Mutating a nanobody against a Bacteroidales nucleotidyltransferase domain-containing protein

Target sequence: MDRRTLTRDEALELVRKYKRVISARFDVEPKVMMFGSYSKGYANPDSDIDVAVIVPTYGDSKFEISKKLWRDVREVSFLIEPVLMAEDRQSPLYHDVMRTGVAV

Starting nanobody sequence: QVQLVETGGGLVQAGGSLRLSCAASGSTSSIRRTGWFRQAPGKEREFVATIVWIFGLTYYADSVKGRFTISRDNGKNMVYLQMHSLKPEDTAIYYCAARSVDLSLTFRRTKYWGQGTQVTVSS

Structure prediction before any mutation:
Amino acid sequence: MDRRTLTRDEALELVRKYKRVISARFDVEPKVMMFGSYSKGYANPDSDIDVAVIVPTYGDSKFEISKKLWRDVREVSFLIEPVLMAEDRQSPLYHDVMRTGVAV
Amino acid sequence: QVQLVETGGGLVQAGGSLRLSCAASGSTSSIRRTGWFRQAPGKEREFVATIVWIFGLTYYADSVKGRFTISRDNGKNMVYLQMHSLKPEDTAIYYCAARSVDLSLTFRRTKYWGQGTQVTVSS
Repeated sequence: MDRRTLTRDEALELVRKYKRVISARFDVEPKVMMFGSYSKGYANPDSDIDVAVIVPTYGDSKFEISKKLWRDVREVSFLIEPVLMAEDRQSPLYHDVMRTGVAV
Repeated sequence: QVQLVETGGGLVQAGGSLRLSCAASGSTSSIRRTGWFRQAPGKEREFVATIVWIFGLTYYADSVKGRFTISRDNGKNMVYLQMHSLKPEDTAIYYCAARSVDLSLTFRRTKYWGQGTQVTVSS
């Protein structure tokens, strides 16, 4: 496997593929945003691709949904680190992602 | 802060088995996944296996699938790499790495590395 740092565009393409893979699990397509080092410009070869998966709500199902999101990483790249977020439970991280992240 | 210590490396004949252990200490509640990487002389460090702590999900490099198993002790901060059917090309320094999430105002995600343990597979 190539150990060089992905370009931002290469990372975004992986995030787009990930969005396509996970979208089948949702009745309403989630908002998917790349954040972290690839979004902010300090990625290195060891960096993960941080991906926010934002839904209107997950209710009591955060654990089950998160597990499926992690399972789907296998279909795309082990570099992906998914984070489930909800519009009805906005956190400081959610606000940072919305401010600095890149939507796909 | 997370500290990682690998043990279990050594010399083994081809076809043999070893089990590596990675002990995590410090702020371990922030760890989301742990992985094993290896680096042979003159080569770049390469991914071997990873386990997602909360879900127990595992991922392997193609070169080790079916021969290596990553596992975690749920009650302890221990991650293991069980290696079977070892080949001379598995010779490397094996590193444990942990990815933690800092939910502070910086939102920094940090990767921590152990010191490494030598695995040598003789023909």

The site on the target had an acidic patch (D46, D48, D50, E81) next to a helical face carrying F63, K67, W70, R71 and R74. Loop residue F78 and helical P92 and L93 offered more nonpolar surface. Numbering is sequential along each chain, not an antibody scheme, and mutated positions always belong to the nanobody. All structures and outcomes here were computed from models of the interface, not measured.

1. R to I at position 33, together with F to N at position 55, was predicted to impair binding severely compared with the starting design. In CDR1, R33 had formed salt bridges with target D48 and E81, lain against W70 and hydrogen bonded to the F78 backbone. In CDR2, F55 had rested on target F63, S66, K67 and W70. The variant could not be docked reliably, and neither mutation could be blamed separately.

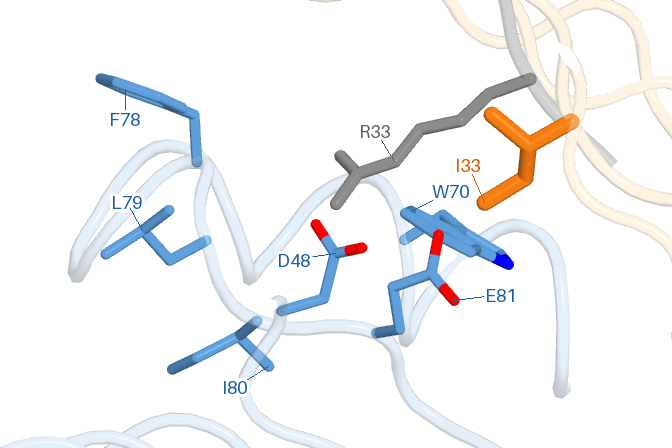
R to I at position 33 near target D48, W70, F78 and E81, with the old side chain gray, the new one orange and target residues blue. Each close-up shows one of several predicted models, with close polar atoms joined by dashes; the text goes by what most predictions agree on, which may be fewer bonds.

2. V to I at position 52 and F to N at position 107 were predicted to be tolerated, with no real gain, so the start stayed in place. I52 touched target W70 as valine had. In CDR3, N107 kept target L93 but lost the phenylalanine's contacts with P92 and D96, suggesting that the ring contributed little.

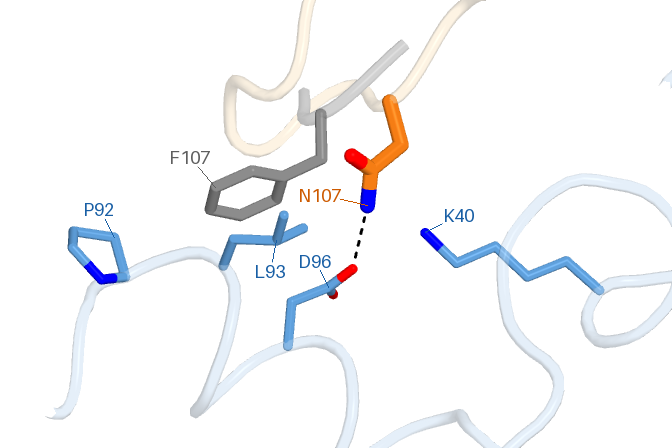
F to N at position 107, with target K40, P92, L93 and D96.

3. R to N at position 33 was predicted to be damaging. The short, neutral asparagine only grazed target W70 and E81, and the salt bridges and backbone hydrogen bond disappeared. Some CDR3 contacts also shifted. Polarity without arginine's reach and charge was apparently insufficient.

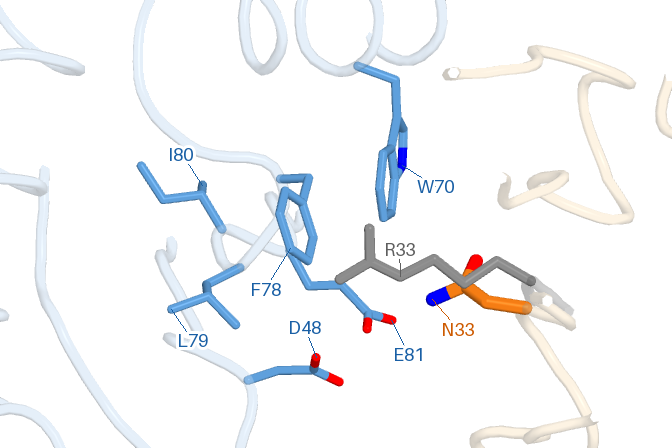
R to N at position 33, with target D48, W70, F78 and E81.

4. L to V at position 105 left predicted binding essentially unchanged and was not kept. Neither side chain made a consistent contact with the target, so shortening this CDR3 residue probably had little to disturb.

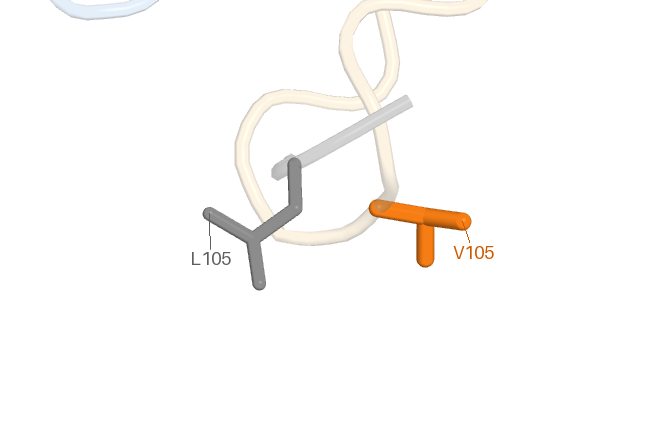
L to V at position 105, with the old nanobody overlaid on the new pose and no target residue close enough to draw.

5. F to Q at position 55 was predicted to be highly damaging. Phenylalanine had covered target F63, S66, K67 and W70, whereas glutamine gave no dependable model of the complex. This time position 55 changed alone. A polar amide was presumably a poor substitute for a ring among aromatic groups and the hydrocarbon stem of a lysine.

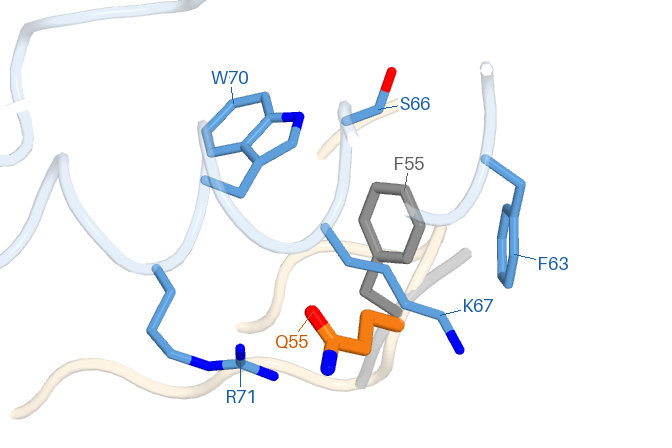
F to Q at position 55, with target F63, S66, K67 and W70.

6. With R to Y at position 33, predicted binding was impaired. Tyrosine still lay against target W70 and hydrogen bonded to D48, but it made no salt bridges and missed the F78 backbone. Framework R45 also lost its salt bridge to target D46. Bulk and a hydroxyl did not seem to replace a positive charge.

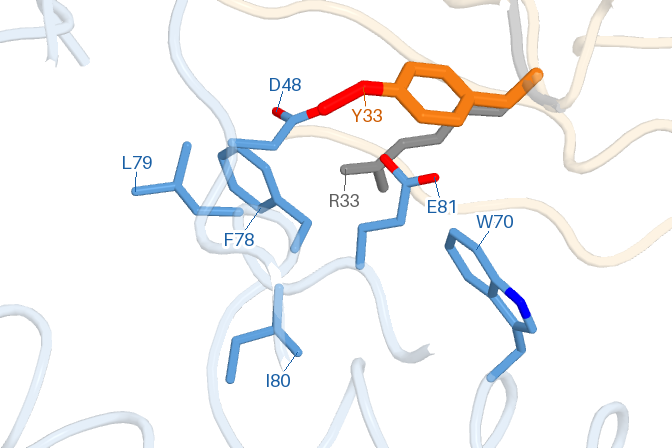
R to Y at position 33, with target D48, W70, F78 and E81.

7. R to W at position 99, paired with K to N at position 111, was predicted to impair binding. In CDR3, W99 traded arginine's salt bridge with target D48 for hydrogen bonds to D48 and the D46 backbone. Position 111 only brushed the target before and after. Removing positive charge beside the acidic patch was a plausible cause, though the two mutations were not separated.

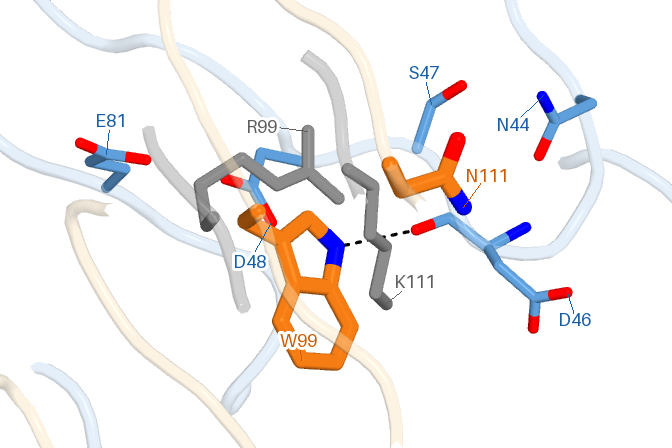
R to W at position 99 and K to N at position 111, with target D46, S47, D48 and E81.

8. F to G at position 107 and R to E at position 108 were predicted to improve binding, and this became the best design so far. G107 gave up the packing on target P92, L93 and D96, retaining only marginal contact. E108 grazed target S37, where arginine had made no lasting contact. These contacts did not explain the gain. Glycine's flexibility may have let CDR3 settle differently, but neither mutation was tested alone.

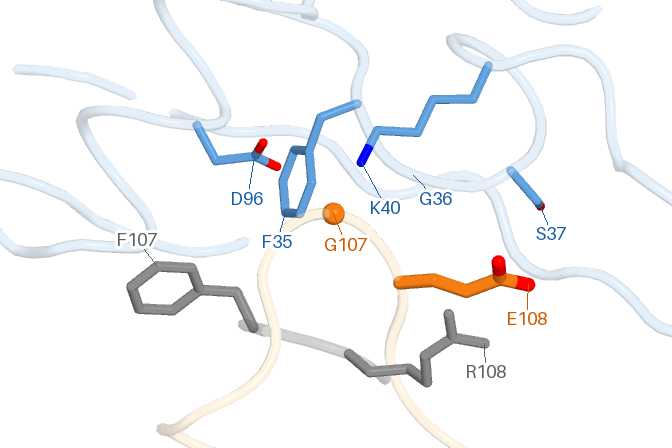
F to G at position 107 and R to E at position 108 near target F35, S37, K40 and D96, with the old nanobody overlaid on the new pose.

9. R to I at position 33 with R to E at position 99 was predicted to be severely damaging relative to design 8. There, R33 had paired with target D48, and R99 with D48, D50 and E81. No reliable pose emerged for the variant. Removing both cations while adding an acid probably left the patch uncompensated and repulsive.

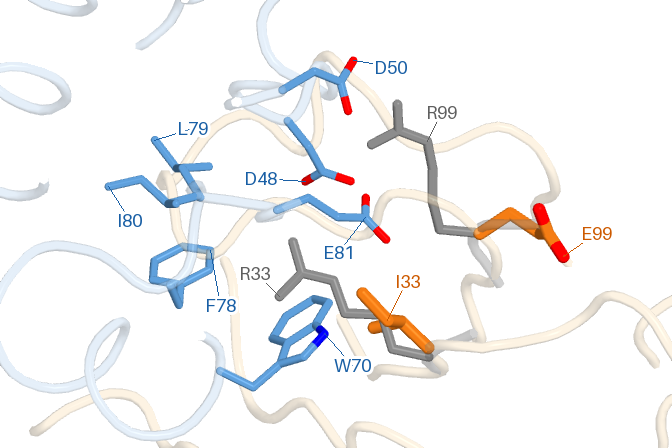
R to I at position 33 and R to E at position 99 near target D48, D50, W70 and E81, with the variant overlaid on the earlier pose.

10. L to I at position 57 was predicted to be advantageous, and it joined the design 8 mutations in the best design so far. This CDR2 residue kept its packing on target W70 and R71 and added K67. Elsewhere, nanobody R32 gained a salt bridge to target E81, R33 a hydrogen bond to the I80 backbone, and R45 a backbone hydrogen bond to target R3. Isoleucine's earlier branch point may have seated the loop better against the helix.

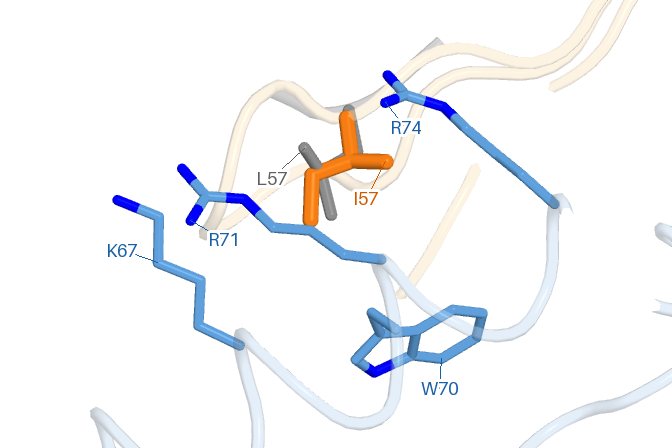
L to I at position 57, with target K67, W70, R71 and R74.

11. R to P at position 33 and G to R at position 107 were predicted to impair binding sharply against design 10, and the complex could not be modelled with confidence. G107 had made no regular contact, while R33 had engaged target D48, E81, W70 and the F78 and I80 backbones. Proline has neither charge nor hydrogen bond donors, a likely explanation, though R107 may have contributed.

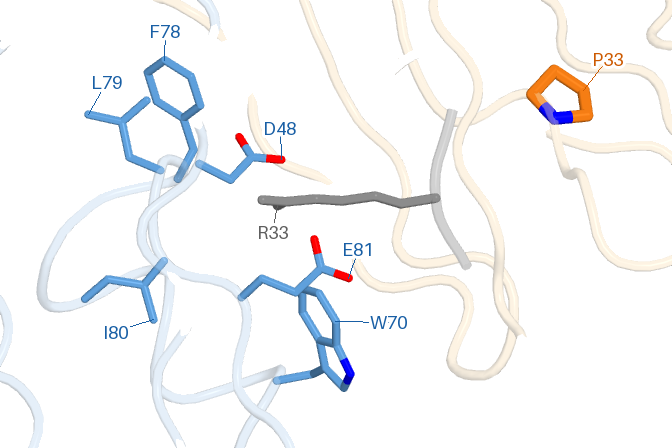
R to P at position 33 near target D48, W70, F78, I80 and E81, with the variant overlaid on the earlier pose.

12. The combination of V to I at position 52 and L to M at position 105 was predicted to be damaging. The two positions still touched target W70 and P92, respectively. However, nanobody R32 and R33 lost hydrogen bonds to the target's P82 and I80 backbones, although R99 gained one to the D46 backbone. The local contacts did not account for the decline, and I52 had been tolerated in design 2.

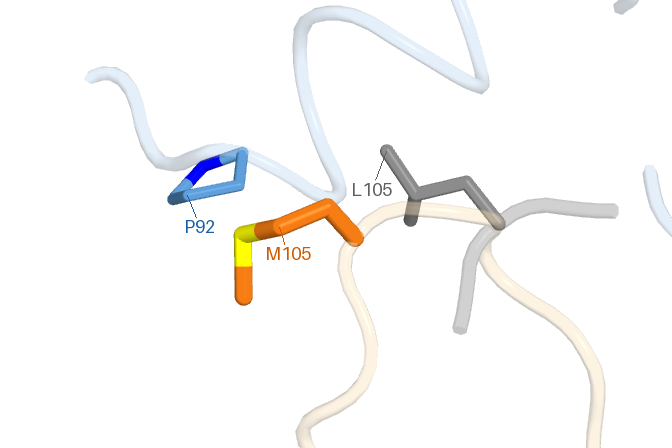
L to M at position 105 beside target P92, with the old nanobody overlaid on the new pose.

13. K to E at position 111 was predicted to impair binding greatly. In the best design so far, this CDR3 lysine had formed a salt bridge with target D48 and a hydrogen bond to the D46 backbone. Glutamate lost both and put a negative charge close to those aspartates, so repulsion probably compounded the loss.

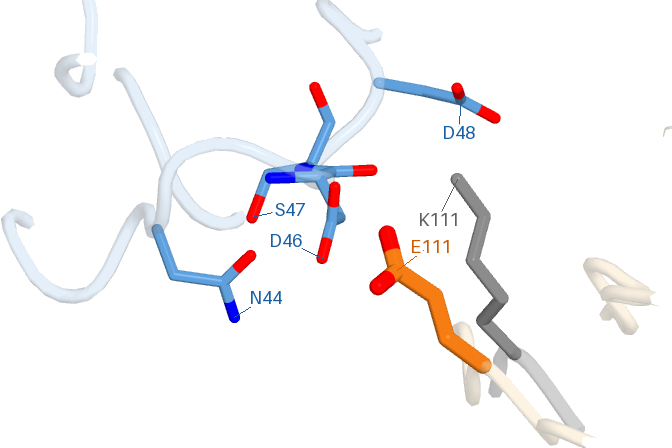
K to E at position 111, with target N44, D46, S47 and D48.

14. A large drop in predicted binding followed I to W at position 57 plus L to E at position 105. W57 still contacted target K67, W70 and R71, but nearby T58 and Y59 lost contacts with target R74 and V73, and R32 lost target E81. E105 scarcely reached target P92, which leucine had packed against. New CDR3 contacts with target V83 and L93 did not compensate. Tryptophan may have crowded CDR2, but the glutamate could also have been responsible.

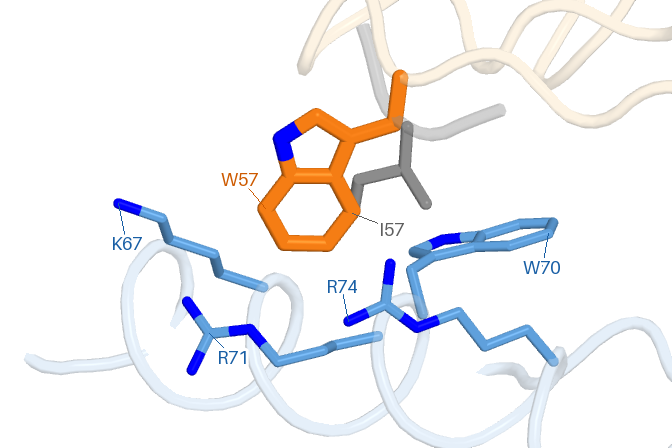
I to W at position 57, with target K67, W70, R71 and R74.

15. R to I at position 32 was predicted to improve binding and was added to design 10, giving a new best design so far. This CDR1 arginine had formed a salt bridge with target E81 and a hydrogen bond to the P82 backbone. Isoleucine instead packed against W70 and E81. With nanobody R99 already pairing with target E81, extra nonpolar cover on the tryptophan may have been worth more than another charge.

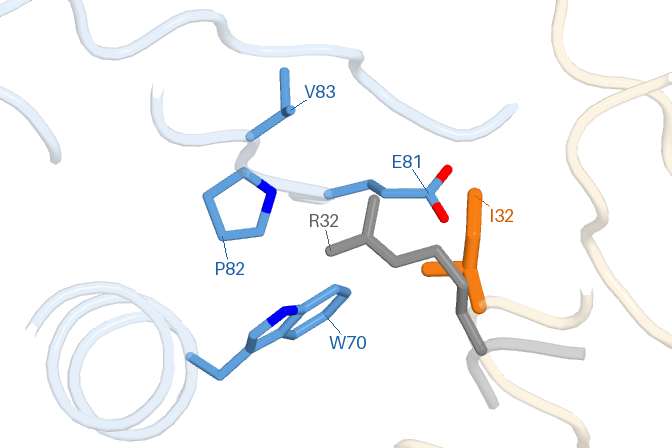
R to I at position 32, with target W70, E81, P82 and V83.

16. T to I at position 34 with E to K at position 108 was predicted to be tolerated, but offered no advantage over design 15 and was dropped. Neither position held a contact with the target before or after. The indifference to charge reversal suggested that E108 was not essential at this stage.

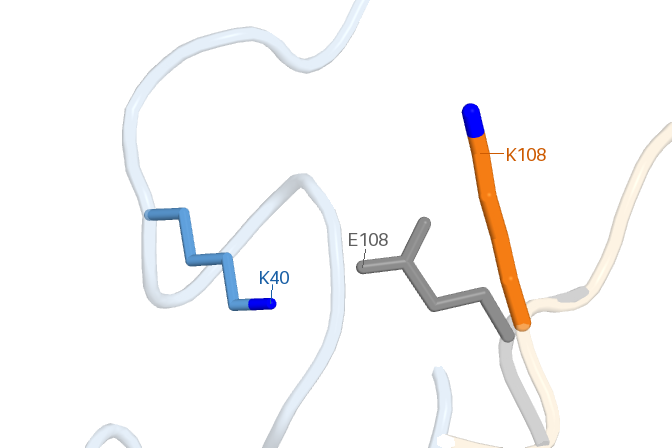
E to K at position 108, with target K40.

17. R to H at position 99 was predicted to be very damaging. Histidine touched and hydrogen bonded to target D48 and E81, but the salt bridges to D48, D50 and E81 were gone. A new hydrogen bond from nanobody E108 to target Y42 did not make up for them. Shorter and mostly uncharged, histidine likely failed to offset the clustered acids.

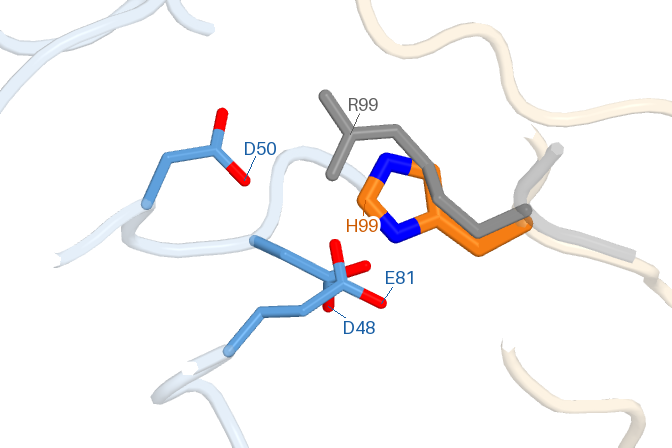
R to H at position 99, with target D48, D50 and E81.

Design 15 was the best overall, with a confidently modelled interface and predicted binding far better than the start. It carried R to I at position 32, L to I at position 57, F to G at position 107 and R to E at position 108.

Final nanobody sequence: QVQLVETGGGLVQAGGSLRLSCAASGSTSSIIRTGWFRQAPGKEREFVATIVWIFGITYYADSVKGRFTISRDNGKNMVYLQMHSLKPEDTAIYYCAARSVDLSLTGERTKYWGQGTQVTVSS

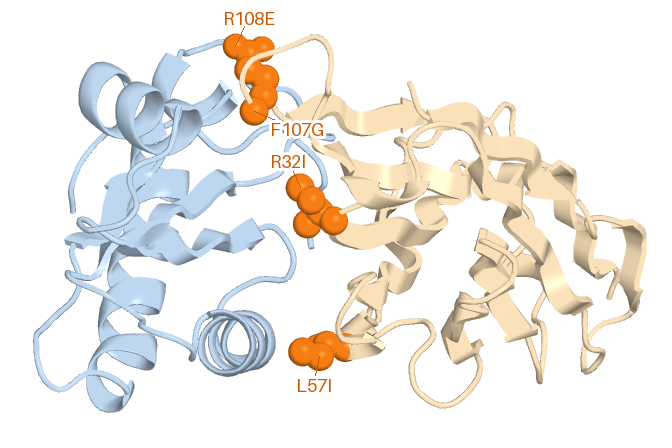
The whole final complex, with the target pale blue, the nanobody pale orange and side chains that differ from the start as orange spheres.

For this target, the predictions favored long, positively charged side chains facing the acidic patch. Nanobody R33 paired with target D48 while also reaching W70 and the backbone from F78 to I80. R99 bridged target D48, D50 and E81, and K111 engaged D48 and the D46 backbone. Framework R45 also paired with target D46, though it was never mutated.

Around target W70, the predictions favored nonpolar packing: an aromatic F55 and compact, branched isoleucines at positions 32 and 57. Nanobody V52, I54, Y59 and F47 completed that surface, which extended to target F63 and F78. Position 107 needed no large side chain, and positions 34 and 108 appeared permissive.

The changes to avoid, according to the predictions, were neutral replacements for R33 or R99, acids facing the target's aspartates, and polar amides at position 55. Extra bulk at position 57 was also suspect, although it was only tested alongside another mutation.